# Substitutions in a minibinder against a sigma-70-like protein

The target is a sigma-70-like protein from Roseateles toxinivorans, or possibly one domain of it. All structures and binding effects described here come from computation, and none has been measured.

Target sequence: MRDAGVFDDIASHQAIGADLHQRDLDLLTMEWQGLSTKEISQRTGMTAASVDSRFQRINSRLKCQIRKASAKRAAAQGLLKPG

Starting binder, a 94-residue minibinder: SREEALKRILKIVEKIFIKLAMEKLSEGEIERKARKVAEKIAEALGFSDEGAERVASLIVRAHRAKSYGEKDDLLDQFVDTIVREVERRRRELQ

A model of the two together, with the target as the first chain:
């Protein structure tokens, strides 16, 4: 039986890049670049609510409290597109 | 406030979506449950028939999806559908 939070479950200790989807990486790249929620929403076609919801799941997966920390961690690990 | 009420509703319906997306159910069972959940959400929030049908479809698709990434993308679309239907309803009542 699986819990409602199974997407982010015990496997969260796995290699960070192995569990991130391309959309997750795109969102983290935009956050790293300094885009606001509104700008991210406009670029992706997602509502601000779904952007926030997706980042909450990303934060949980990356063991970070806020999305700026998630973006910094992903950048530090070479997961984001460099300039 | 209305924004806080919507956020609370979204948390509740997101948990229901995730539960149904991960639950072991036959094709008939997920179709019936998805329709019932969509009808309840649509009734509570004033959705169009198209919005209700889209919500039900997203739940069934998430249940059938093979990867967590696909399920995540469908959850994003589910949240978006709800927000857009709520915003459209609010404009109609203006």
């Amino acid at each position: 039986m699986r819990d409602a939070g199974v997407f982010d479950d015990i496997a969260s200790h796995q290699a960070i890049g192995a569990d991130l989807h391309q959309r997750d990486l795109d969102l983290l790249t935009m956050e790293w670049q300094g885009l606001s929620t509104k700008e991210i929403s406009q670029r992706t076609g997602m509502t601000a609510a779904s952007v926030d919801s997706r980042f909450q799941r990303i934060n949980s997966r990356l063991k970070c409290q806020i999305r700026k920390a998630s973006a910094k961690r992903a950048a530090a690990q070479g997961l984001l597109k460099p300039g | 406030s209305r924004e806080e009420a919507l956020k609370r509703i979204l948390k509740i319906v997101e948990k229901i979506f995730i539960k149904l997306a991960m639950e072991k159910l036959s094709e008939g069972e997920i179709e019936r449950k998805a329709r019932k959940v969509a009808e309840k959400i649509a009734e509570a929030l004033g959705f169009s028939d198209e919005g209700a049908e889209r919500v039900a479809s997203l739940i069934v698709r998430a249940h059938r999806a093979k990867s967590y990434g696909e399920k995540d993308d469908l959850l994003d679309q589910f949240v978006d559908t709800i927000v857009r239907e709520v915003e459209r309803r609010r404009r109609e009542l203006q």

The target's site includes a loop carrying Gly45, Met46 and Thr47, a helical stretch with Ala49, Ser50, Ser53, Arg54 and Arg57, and the aromatic Phe7. The binder meets it through helices 1 and 4. Each trial is compared with the reference, the best design so far.

## Trial 1: Arg88 to Lys

Arg88 to Lys in the binder is predicted to strengthen binding greatly. Neither side chain at this helix 4 position holds a contact with the target. Elsewhere, binder Asp72 begins to pack against target Arg54, but the contacts do not explain so large a gain. Lys88 enters the reference.

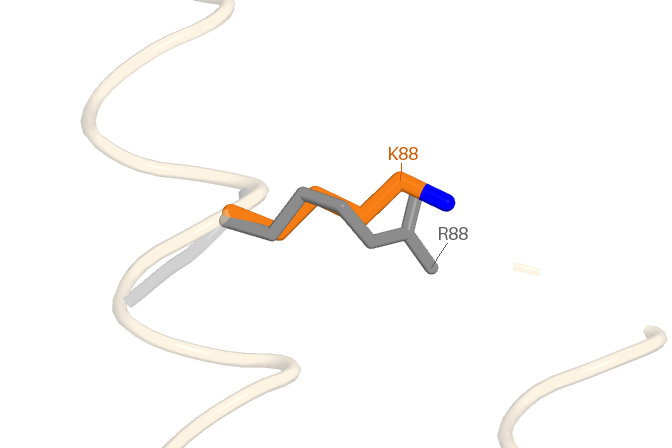
Arg88 to Lys, with the old side chain gray and the new one orange; target residues, blue in these close-ups, are too distant to appear. In every panel, a dashed line is a polar contact in that particular model; the text goes by what most predictions agree on, which may be fewer bonds.

## Trial 2: Glu14 to Asn, Asp80 to Ile

The computed effect of Glu14 to Asn with Asp80 to Ile is strongly detrimental, leaving no reliable pose. Glu14, in helix 1, hydrogen-bonds to target Ser53. Asp80, in helix 4, packs against target Met46 and Thr47 and hydrogen-bonds to Ser50 and to both the backbone and side chain of Thr47. Asparagine may fall short and isoleucine's side chain cannot hydrogen-bond, so either could be responsible.

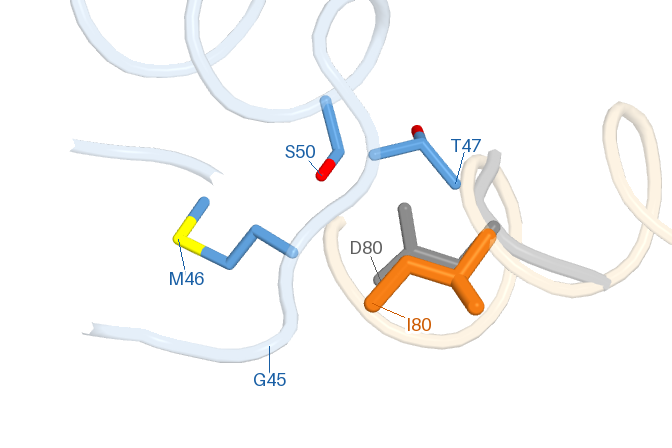
Asp80 to Ile, overlaid on the reference pose beside target Gly45, Met46, Thr47 and Ser50.

## Trial 3: Asp76 to Gln

If the binder acquires Asp76 to Gln, the complex is expected to be far less stable. From helix 4, Asp76 forms salt bridges with target Arg23, Arg54 and Arg57 and packs against Met46 and Arg54. The variant cannot be placed with confidence, probably because a longer, neutral amide is a poor replacement for a compact carboxylate among positive charges.

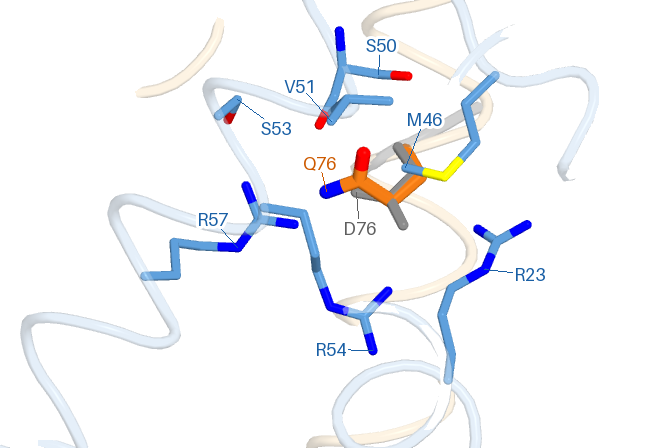
Asp76 to Gln, overlaid on the reference pose near target Arg23, Met46, Arg54 and Arg57.

## Trial 4: Leu75 to Glu

Leu75 to Glu is predicted to weaken binding severely, and no dependable pose emerges. Leu75, in helix 4, packs against target Arg57. An acid might seem a natural partner, but arginine also has a hydrocarbon stem, and leucine probably supplies nonpolar packing that glutamate cannot.

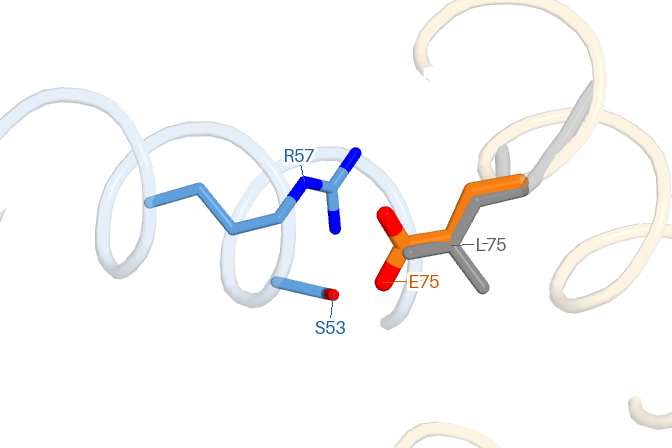
Leu75 to Glu, overlaid on the reference pose beside target Ser53 and Arg57.

## Trial 5: Leu10 to Tyr

The modelled effect of Leu10 to Tyr is very unfavorable. Leu10, in helix 1, only grazes target Ala49, whereas tyrosine packs against it. The added contact does not explain the loss, though the bulky ring may crowd its surroundings.

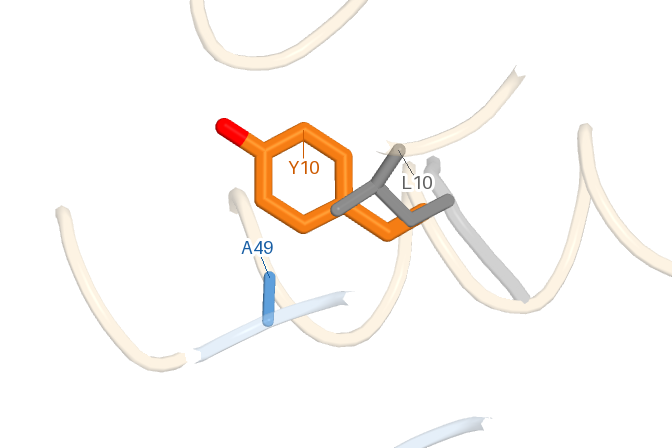
Leu10 to Tyr beside target Ala49, with the old binder overlaid on the new pose.

## Trial 6: Asp72 to Glu, Val83 to Glu

With Asp72 to Glu and Val83 to Glu, both in helix 4, the predicted complex is much less stable and its arrangement uncertain. Asp72 forms salt bridges with target Arg57 and Arg61 and packs against Arg54, while Val83 rests on Thr47. The first substitution lengthens an acid and the second puts charge into a packing contact, but their effects cannot be separated.

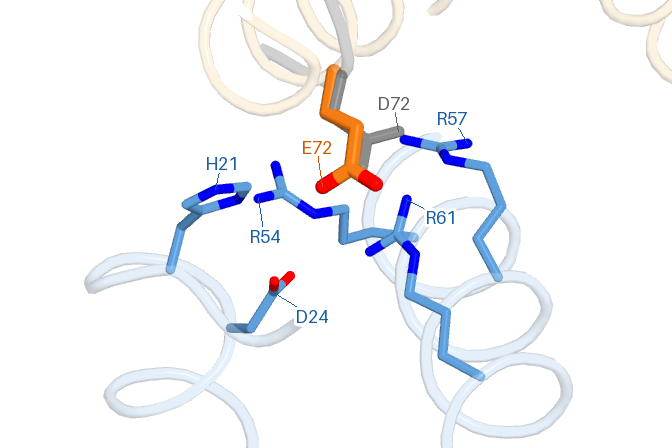
Asp72 to Glu, overlaid on the reference pose near target Asp24, Arg54, Arg57 and Arg61.

## Trial 7: Asp80 to Gln

Asp80 to Gln is expected to weaken binding sharply, with no trustworthy pose. Glutamine can hydrogen-bond, so polarity alone seems insufficient. Target Thr47 and Ser50 probably suit the short reach and charged oxygens of aspartate, which the isoleucine of trial 2 also lacks.

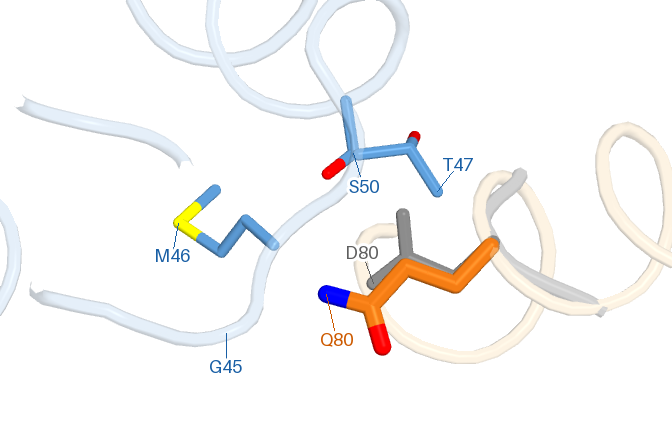
Asp80 to Gln, overlaid on the reference pose beside target Gly45, Met46, Thr47 and Ser50.

## Trial 8: Asp76 to Glu, Asp80 to Asn

The predicted effect of Asp76 to Glu with Asp80 to Asn is highly detrimental, and the binder finds no convincing placement. Both substitutions are conservative: Glu76 keeps the charge facing the target's arginines but adds length, while Asn80 keeps the size facing Thr47 and Ser50 but loses the charge. At least one position appears to need a close match.

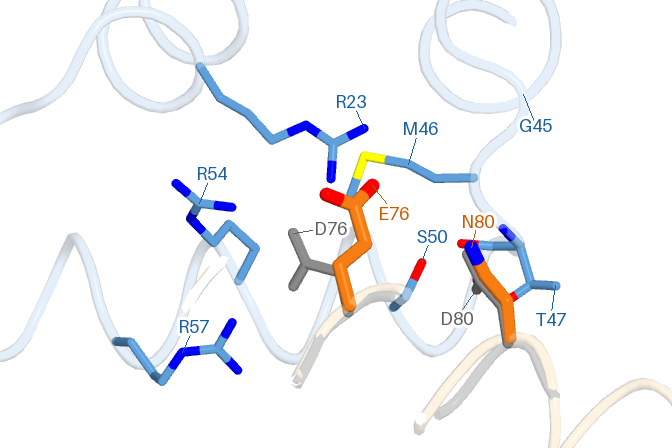
Asp76 to Glu and Asp80 to Asn, overlaid on the reference pose near target Arg23, Thr47, Ser50, Arg54 and Arg57.

## Trial 9: Gly69 to Ser, Asp72 to Leu, Leu75 to Ala

Given Gly69 to Ser, Asp72 to Leu and Leu75 to Ala, the complex is computed to be far less stable, without a reliable pose. Gly69, also in helix 4, merely brushes target His21. Leu72 cannot form salt bridges with target Arg57 and Arg61, and Ala75 offers Arg57 little packing surface. These are plausible causes, though neither is isolated.

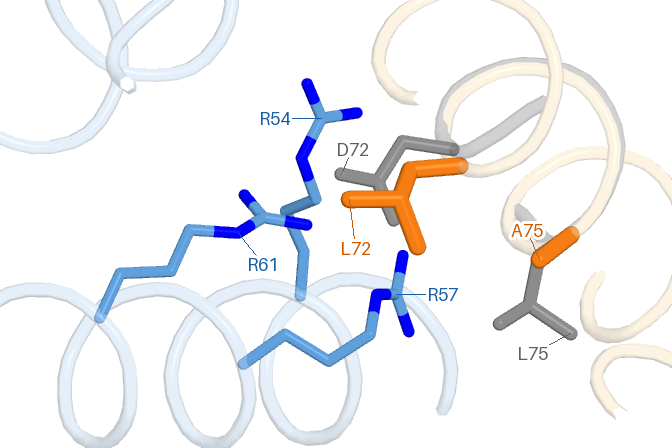
Asp72 to Leu and Leu75 to Ala, overlaid on the reference pose beside target Arg54, Arg57 and Arg61.

## Trial 10: Asp72 to Glu, Asp76 to Ser, Arg84 to Leu

Asp72 to Glu, Asp76 to Ser and Arg84 to Leu together weaken predicted binding greatly and leave the pose unresolved. Serine removes a charge facing the target's arginines, and Glu72 lengthens another. Arg84, in helix 4, packs on target Thr47 and hydrogen-bonds to the Gly45 backbone, a bond leucine's side chain cannot make. Any of these could contribute.

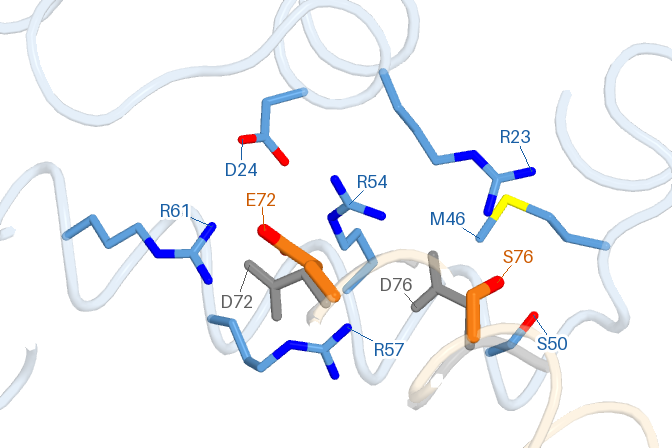
Asp72 to Glu and Asp76 to Ser, overlaid on the reference pose near target Arg23, Arg54, Arg57 and Arg61.

## Trial 11: Glu14 to Pro, Met22 to Val, Tyr68 to Val

The computed effect of Glu14 to Pro, Met22 to Val and Tyr68 to Val is strongly unfavorable, and the binder shifts on the target. Pro14 loses the hydrogen bond to target Ser53 and may distort helix 1. Position 22, in the same helix, has no steady contact before or after. In helix 4, Tyr68 skims target Ala4 and His21, whereas Val68 skims Arg61. Proline is a reasonable suspect, but is not tested alone.

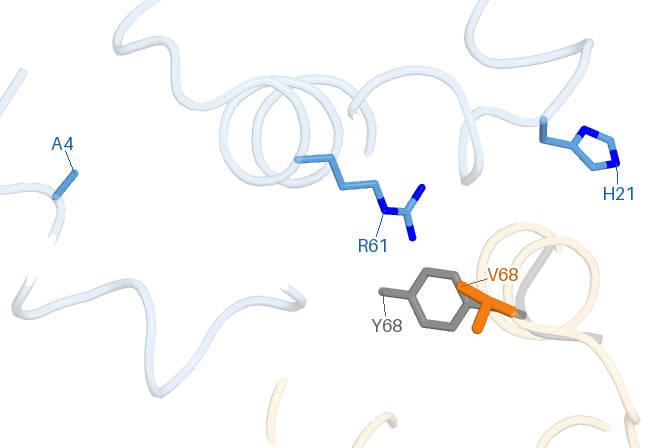
Tyr68 to Val, with target Ala4, His21 and Arg61.

## Trial 12: Lys40 to Leu, Val79 to Ile

Once the binder has Lys40 to Leu and Val79 to Ile, the complex is expected to be more stable. Position 40, in helix 2, makes no lasting target contact with either residue. In helix 4, Ile79 packs against target Ala49 and Ser50 as valine does, and its extra carbon may fill the space beside these small residues better. The gain belongs to the pair, and both enter the reference.

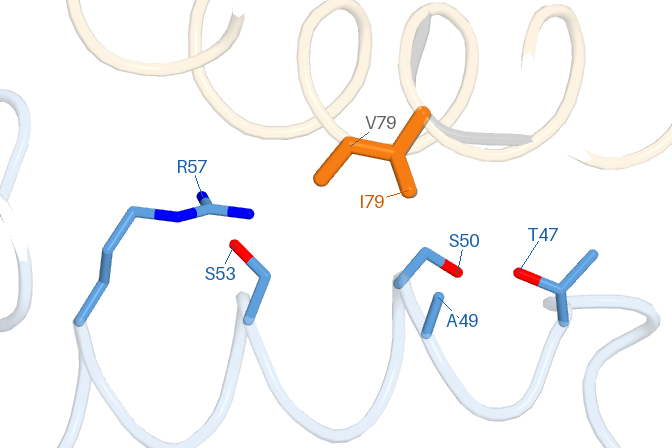
Val79 to Ile near target Ala49 and Ser50, with the old binder overlaid on the new pose.

## Trial 13: Lys19 to Glu, Lys36 to Glu, Ile82 to Val

Lys19 to Glu, Lys36 to Glu and Ile82 to Val are predicted to weaken binding severely, leaving no credible pose. These positions lie in helices 1, 2 and 4, respectively, and none steadily touches the target in the reference. The contacts offer no explanation, though the charge reversals or the smaller side chain might disturb the binder's fold.

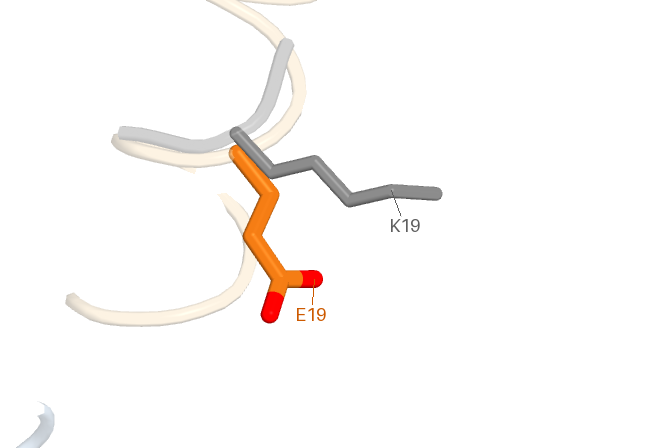
Lys19 to Glu, overlaid on the reference pose, with no target residue close enough to show.

## Trial 14: Ile82 to Val

The modelled effect of Ile82 to Val alone is detrimental, though milder than that of trial 13. Neither residue has a steady target contact, so the cost may come from packing within the binder. The lysine substitutions presumably account for the further loss in that trial.

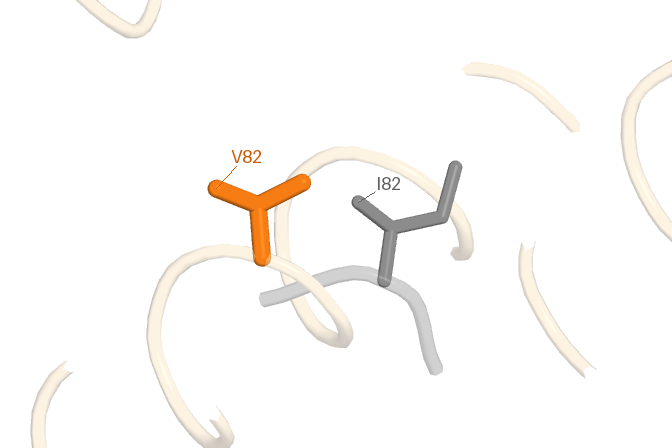
Ile82 to Val, with no target residue near enough to draw.

## Trial 15: Val13 to Tyr, Lys36 to Glu, Gln77 to Glu

Assuming the binder acquires Val13 to Tyr, Lys36 to Glu and Gln77 to Glu, the complex is predicted to be more stable. These positions, in helices 1, 2 and 4, lack steady target contacts before and after. Added negative charge might suit the arginine-rich site from a distance, but Glu36 also appears in trial 13, so this is no general rule. All three enter the reference, without individual credit.

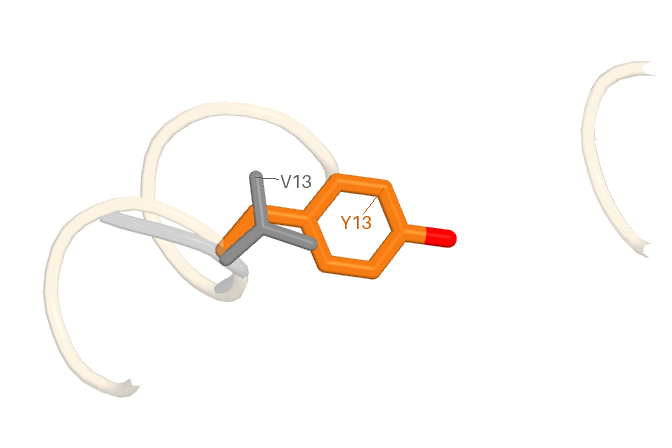
Val13 to Tyr, with the old binder overlaid on the new pose and no target residue in range.

## Trial 16: Lys71 to Met, Asp72 to Met

Lys71 to Met with Asp72 to Met greatly weakens computed binding and shifts the pose. Lys71, in helix 4, packs against target Phe7, a contact Met71 does not keep. Met72 avoids aspartate's like-charge proximity to target Asp24 and packs on Arg57, but gives up the Arg54 packing and the salt bridges to Arg57 and Arg61. Binder Asp76 also loses its Arg54 packing and Arg57 salt bridge. Binder Glu14 now pairs with Arg57, apparently too little to compensate.

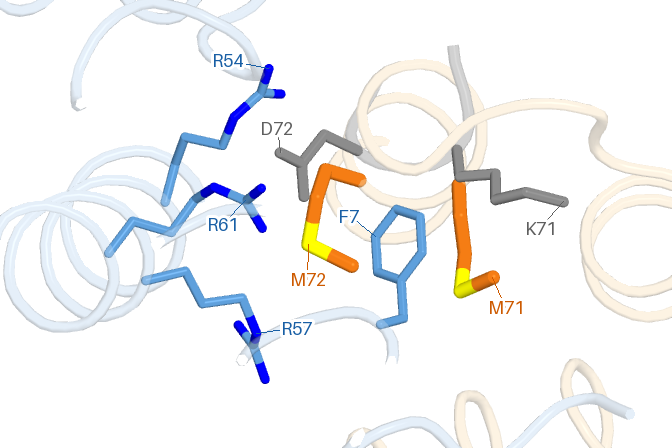
Lys71 to Met and Asp72 to Met, with target Phe7, Arg54, Arg57 and Arg61.

## The final design

The best design is that of trial 15, carrying Tyr13, Glu36, Leu40, Glu77, Ile79 and Lys88. It has a confidently modelled interface and is predicted to bind far better than the start.

Final sequence: SREEALKRILKIYEKIFIKLAMEKLSEGEIERKAREVAELIAEALGFSDEGAERVASLIVRAHRAKSYGEKDDLLDEFIDTIVREVEKRRRELQ

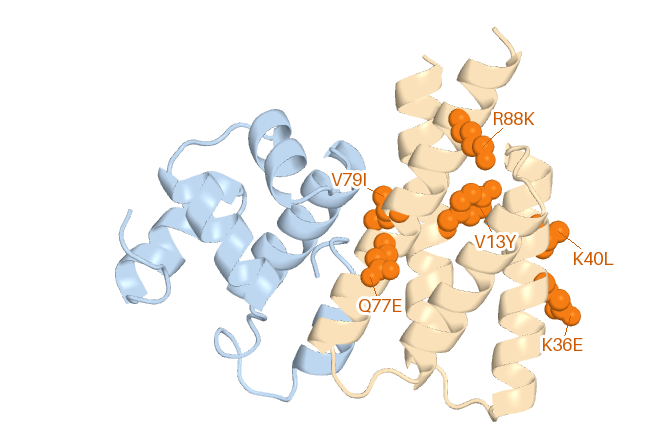
The final complex, with the target pale blue, the binder pale orange and side chains that differ from the start as orange spheres.

## What this target wants from a binder

The predictions favor short acids along helix 4. Binder Asp76 engages target Arg23, Arg54 and Arg57, while Asp80 hydrogen-bonds to Thr47 and Ser50, and neither tolerates glutamine. Asp72 and Asp73 extend the salt bridges, although Asp72 is only ever changed alongside other residues and Asp73 is untested.

Around these acids, the models favor nonpolar packing: binder Leu75 on target Arg57, Ile79 on Ala49 and Ser50, and Val83 on Thr47. Target Phe7 is covered by binder Ile18, Ala21, Met22 and Lys71. Polar side chains complete the interface, with binder Lys11, Glu14 and Arg84 hydrogen-bonding to target Gln56, Ser53 and the Gly45 backbone, respectively.

The predictions argue against neutralizing or lengthening the aspartates at 72, 76 and 80, putting an acid at 75 or tyrosine at 10, and shrinking Ile82. Positions outside the interface also deserve attention, since five of the six retained substitutions make no steady contact with the target.